Side-chain changes in a nanobody modelled against bacteriophage lambda head decoration protein D

The site on bacteriophage lambda head decoration protein D is made mostly of loops and short stretches of strand, with nonpolar side chains scattered among polar and charged ones. A binder has to cover the nonpolar surface without leaving buried polar groups short of partners. All structures here are computed, and each effect reflects a score for the modelled interface, not a measurement.

The target sequence is: MTPEFSTETYTPDRLLYSTDGIRTGEETVLGGQGVLARGTVVARDGADKLVPVDSGSGTQSVQTAVAILAADVDTSGGDVAAPLYYAGEFNEGRVSFGGTDTADTHRDAMRQRGLFLRTALPA

The starting nanobody is: QVQLVESGGRLVQTGGSLRLSCAASGDTDNILDMGWFRQAPGKEREFVAAIQLLVNYPYYADSVAGRFTISRDNAKNTVALQMNSLKPEDTAIYYCAAIALSSDDDLPRYWGQGTQVTVSS

Predicted starting complex, target first:
């Protein structure tokens, strides 16, 4: 037993790469999607509610990344307001996407909006 | 570089309430989260509550959820912890803590000196 913090698993990567150019906000996440993790790249559905970005979606607006979730969000109880990053520099290994998308799917479009994906710095 | 100063710890009765405050000064631009940890005699320091400053988003340990509320004060770089329905098990030294971008992922880099909270039965 160690007399250390009850906080716990050290993770070498974190979502924010830097604080340069961060812009934040809040928008409604569509209910019924379970728990969406901090670092999920999101798009707006046809009713302007947030869902994971998915380039394979039949809804065109869902194909375009608009923000990154700043916190875990439990949508099981319905629509929920969530904190977002609209711009900034993020560790590529800490973001996730919908469908089968990867960072390569969205990198250029995200860069054009000011969402920069960076390789994590060595420890 | 960053100084954290807690205030507000005192003796209270079971079921009572107490508000702690923490002010940050110095090179505060890189602070991402501010919050509270506590350490009871003979126990390890444990997480209590914190707030993501960039998005003003609070989060809590299960043991205090619903009883404690963390918020940013109107004063810049100040957070407060409202502690309601206090139990003897909440007796501890409460430490203000800050996570900075230069921290090793989610671990606090800066710590205050602590303020004692004692809940009598």

Numbering is sequential along each chain and follows no antibody scheme. Each variant is made from the parent, the best nanobody so far.

Leu54→Tyr changes a CDR2 residue that rests against target Ile22. The variant is predicted to bind better and becomes the parent. Tyr54 keeps that contact, reaches target Thr19 and makes a backbone hydrogen bond to target Thr24. The larger ring probably covers more of this partly polar surface than leucine can.

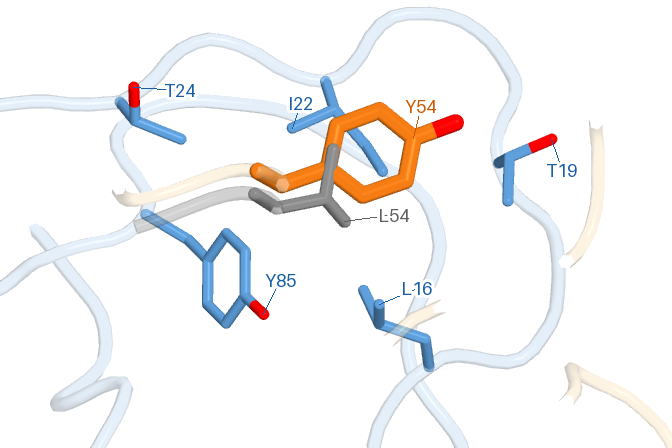
Leu54→Tyr, with the old side chain in gray, the new one in orange and target residues, including Thr19, Ile22 and Thr24, in blue. In every panel, a dashed line is a polar contact in that particular model; the discussion ignores those that don't recur across predictions.

Gln52→Leu replaces a CDR2 amide that forms hydrogen bonds with target Arg38 and the backbone of target Ala70. Predicted affinity is lower, so Gln52 stays. Leucine only grazes target Arg38, Ala70 and Ala71, and its side chain cannot hydrogen-bond. That loss appears to outweigh new packing elsewhere, where binder Phe47, Tyr59 and Ile99 meet target Thr9, Tyr10 and Pro12, respectively.

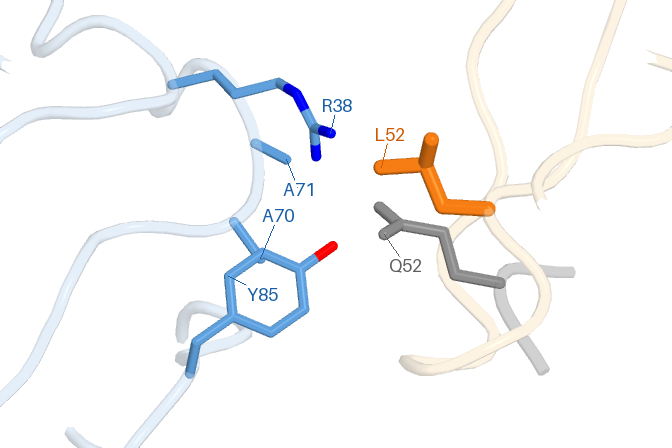
Gln52→Leu beside target Arg38, Ala70, Ala71 and Tyr85.

In CDR1, Leu32→Asp alters the residue that lies against target Leu16. The mutation is predicted to be severely damaging and is dropped. The nanobody has no reliable placement on the target, so new contacts cannot be read. A likely cause is that aspartate offers little nonpolar surface, and its charge is costly to remove from water beside a leucine.

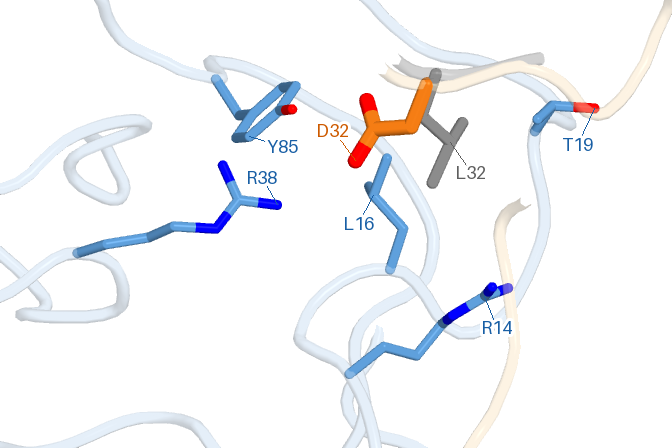
Leu32→Asp laid onto the parent's pose, near target Arg14, Leu16 and Arg38.

Asp105→Asn neutralizes a CDR3 residue that lightly brushes target Arg14. Predicted affinity is essentially unchanged, and the parent is retained. Asn105 makes only a glancing contact with target Pro12, which suggests that the charge contributes little in this parent.

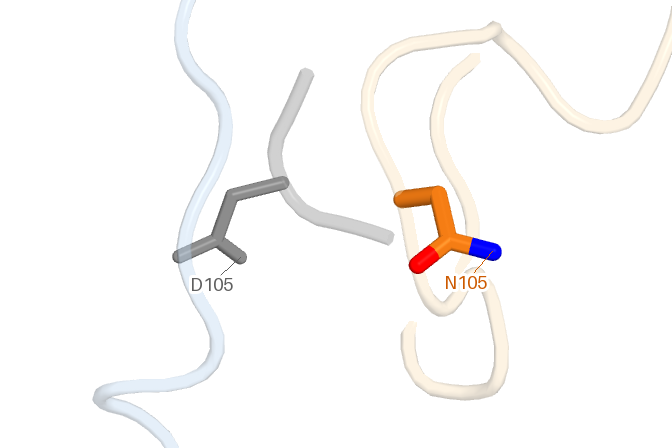
Asp105→Asn with the parent laid onto the new pose and no target residue close enough to draw.

Leu101→Gly acts on a CDR3 residue that sits against target Leu16 and Ser18 and makes a backbone hydrogen bond to target Arg14. This variant underperforms badly in silico and is set aside. No dependable bound arrangement emerges. Glycine removes the packing side chain and loosens the backbone, and either effect could unsettle this part of the loop.

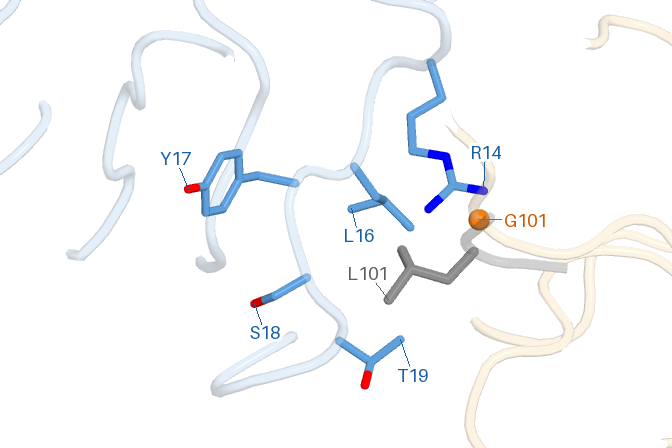
Leu101→Gly laid onto the parent's pose, with target Arg14, Leu16 and Ser18.

Ser103→Thr adds a methyl group to another CDR3 residue with a backbone hydrogen bond to target Arg14. The change is predicted to be tolerated, without gain, and is not kept. The pose shifts, leaving Thr103 in marginal contact with the arginine while binder Asp104 takes up a backbone hydrogen bond to it. One bond plausibly stands in for the other.

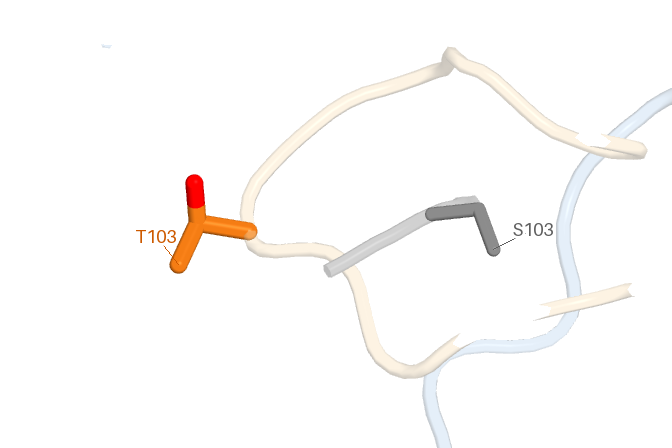
Ser103→Thr with the parent superimposed on the new pose and no target residue within drawing range.

Leu32→Asp + Asp105→Gly changes both the CDR1 contact with target Leu16 and the CDR3 residue that skims target Arg14. The pair is far inferior by the score, and the parent stands. The complex is too uncertain to interpret. Asp32 alone produces a similarly large loss and could account for this one, so the effect of Gly105 is unknown.

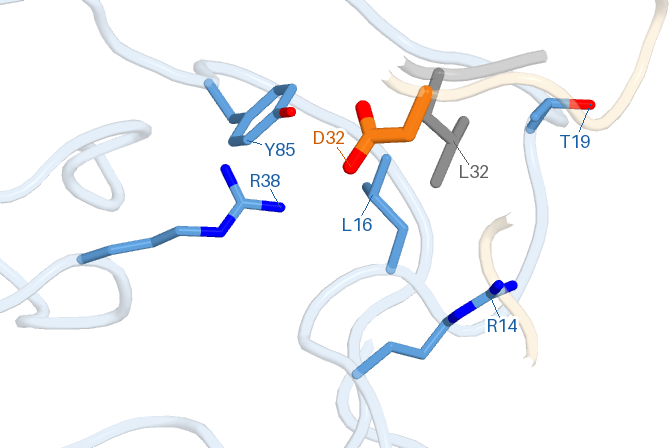
Leu32→Asp from the double variant, laid onto the parent's pose near target Arg14, Leu16 and Arg38.

Leu32→Tyr puts an aromatic ring in place of the leucine that meets target Leu16. The variant is predicted to bind much worse, and Leu32 is retained. Again the nanobody cannot be placed with confidence. With both a small charged residue and a large aromatic one disfavored, the position seems to need moderate size as well as nonpolar character.

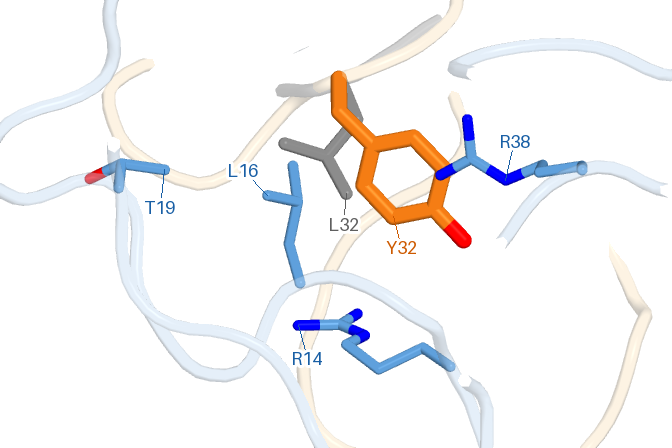
Leu32→Tyr laid onto the parent's pose, with target Arg14, Leu16, Thr19 and Arg38.

Asp104→His exchanges a CDR3 residue that has no consistent contact with the target. By the score, the variant is level with the parent, which is kept. The pose shifts, but histidine also finds no lasting partner, as expected if this side chain mostly faces solvent.

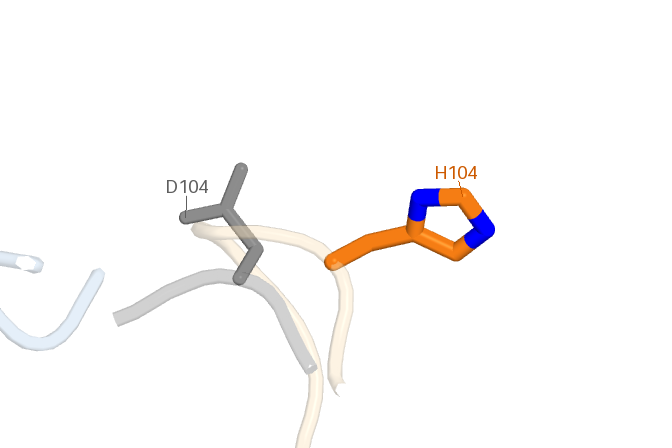
Asp104→His with the parent laid onto the new pose and no target residue near enough to show.

Asn30→Gln lengthens a CDR1 amide that just reaches target Thr19. The mutation is predicted to be neutral and is not carried forward. Gln30 has no persistent target contact, so the original touch probably adds little.

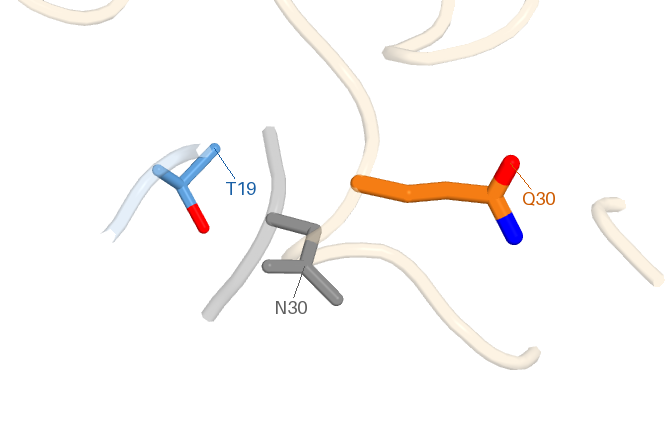
Asn30→Gln near target Thr19.

Tyr57→Trp + Ile99→Phe enlarges two side chains. In CDR2, Tyr57 lies against target Ala71 and Pro83, while Ile99 in CDR3 has no regular partner on the target. Predicted affinity is higher, and both mutations enter the parent. Trp57 keeps target Pro83 and trades Ala71 for Glu26, Ala81 and Ala82, whereas Phe99 makes no stable contact in this pose. The broad indole may cover these strand residues more fully, but neither mutation is tested alone, so the gain belongs to the pair.

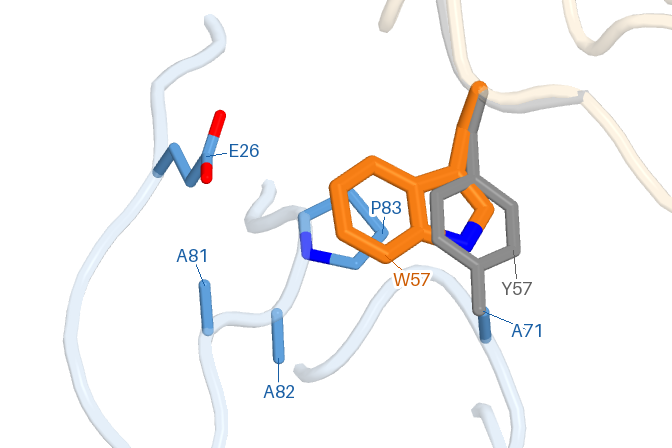
Tyr57→Trp with the earlier binder laid onto the new pose, beside target Glu26, Ala71, Ala81, Ala82 and Pro83.

Val55→Trp + Asp105→Lys replaces a CDR2 valine nestled against target Thr24, Ala70 and Pro83, and reverses the charge that brushes target Arg14. The combination is predicted to be highly damaging and is discarded. It yields no trustworthy pose. Tryptophan may be too large for the space that valine fills, and lysine may be repelled by the arginine, but the two effects cannot be separated.

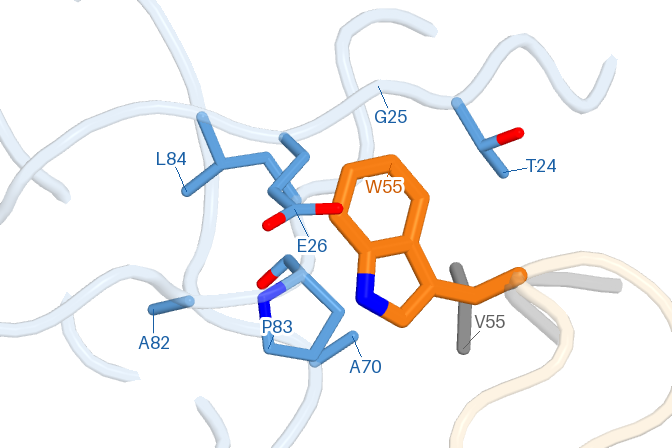
Val55→Trp laid onto the parent's pose, among target Thr24, Ala70 and Pro83.

Pro108→Gly changes a CDR3 residue in faint contact with target Tyr10. The variant outperforms the parent in silico and replaces it. Gly108 has no sustained contact of its own, but the pose shifts. Binder Asp33 now hydrogen-bonds to target Tyr10 and presses against it, and binder Ala50 meets the same tyrosine, while binder Leu101 loses its packing against target Leu16. The benefit appears indirect: removing the rigid proline may let the nanobody settle around the tyrosine.

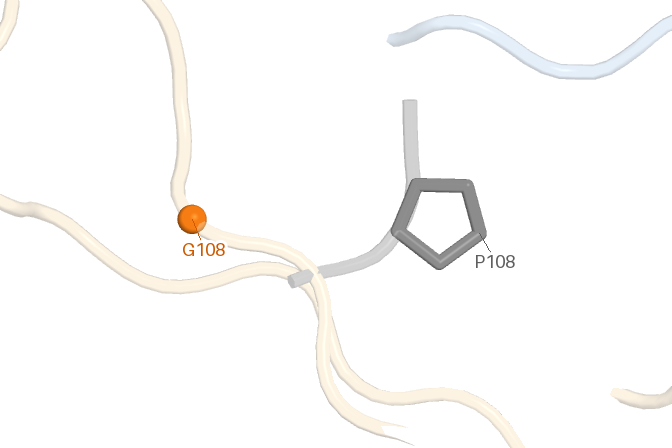
Pro108→Gly with the earlier binder laid onto the new pose and no target residue close enough to appear.

Tyr59→Trp enlarges a CDR2 ring that lies against target Tyr10. This variant is predicted to bind worse, and Tyr59 remains. Trp59 still meets the tyrosine, but binder Asp33 loses its packing with target Pro12, and the salt bridges that binder Asp105 and Asp106 make to target Arg94 in the current parent disappear. The bulkier ring may preserve its local contact at the expense of the wider fit.

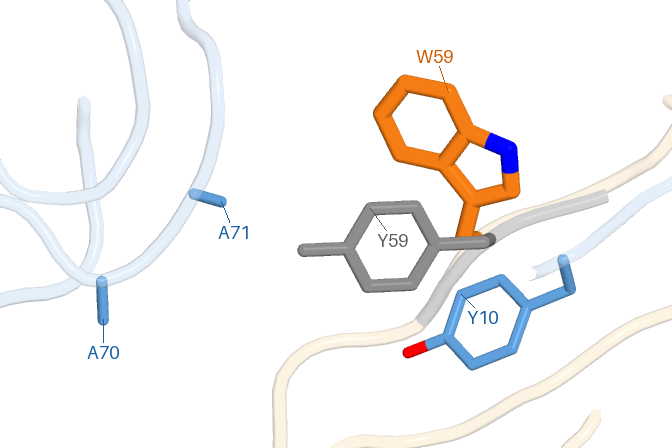
Tyr59→Trp beside target Tyr10, Ala70 and Ala71.

Phe99→Asp + Leu101→Pro alters two CDR3 residues. In this parent, Phe99 rests on target Tyr10 and Pro12, and Leu101 on target Arg14 and Ser18. Predicted affinity is far lower, and neither mutation is adopted. No credible bound geometry is obtained. Aspartate would put a charge where an aromatic ring packs, and proline could distort the loop beside the arginine, so either or both may be responsible.

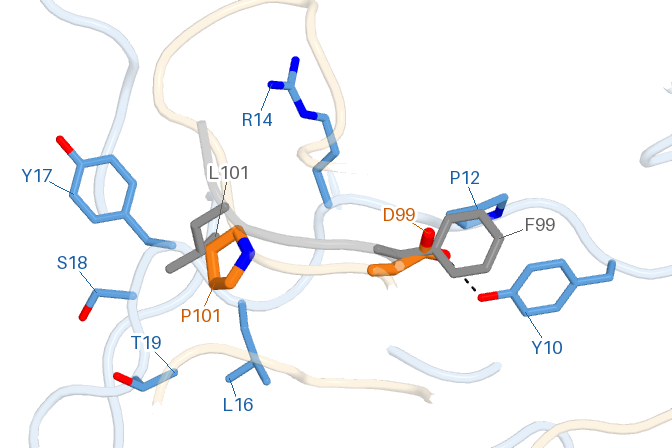
Phe99→Asp + Leu101→Pro, with target Tyr10, Pro12, Arg14 and Ser18.

The best design overall carries Leu54→Tyr + Tyr57→Trp + Ile99→Phe + Pro108→Gly and is predicted to bind far better than the starting nanobody, with a confidently modelled interface.

Its sequence is: QVQLVESGGRLVQTGGSLRLSCAASGDTDNILDMGWFRQAPGKEREFVAAIQLYVNWPYYADSVAGRFTISRDNAKNTVALQMNSLKPEDTAIYYCAAFALSSDDDLGRYWGQGTQVTVSS

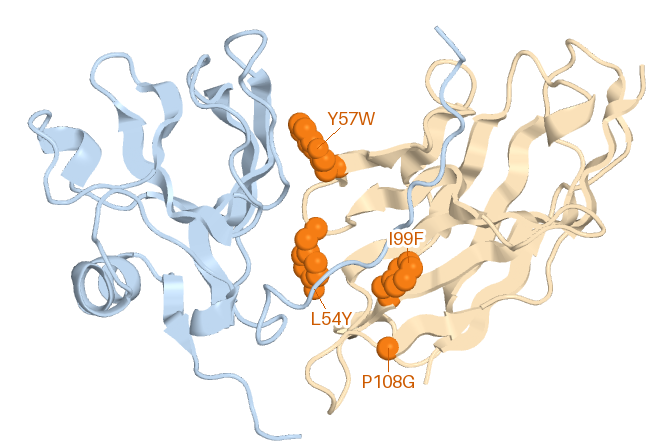
The whole final complex, with the target in pale blue, the binder in pale orange and side chains that differ from the start as orange spheres.

Against this target, the predictions favor a CDR2 that combines aromatic coverage with a polar anchor. Binder Tyr54 covers target Thr19 and Ile22, and binder Trp57, adopted together with Phe99, spreads over target Glu26 and Ala81 to Pro83. Between them, the compact Val55 fits against target Thr24, Ala70, Pro83 and Tyr85. Binder position 52 favors a side chain such as glutamine that can hydrogen-bond to target Arg38 and the Ala70 backbone.

Along the target's N-terminal loop, the predictions favor a medium-sized aliphatic residue at binder position 32 against target Leu16, and leucine at binder position 101 against target Arg14 and Ser18. With a flexible glycine at position 108, binder Asp33, Phe47, Ala50, Tyr59 and Phe99 gather around target Tyr10. CDR3 also supplies backbone hydrogen bonds to target Arg14, packing from Leu107 against target Pro12 to Arg14, and salt bridges from Asp105 and Asp106 to target Arg94.

The single changes at binder positions 30, 103, 104 and 105 make little predicted difference, although all precede the final pose. The predictions argue against aspartate or tyrosine at 32, leucine at 52, tryptophan at 59 and glycine at 101. They also disfavor Val55→Trp + Asp105→Lys and Phe99→Asp + Leu101→Pro, each judged only as a pair.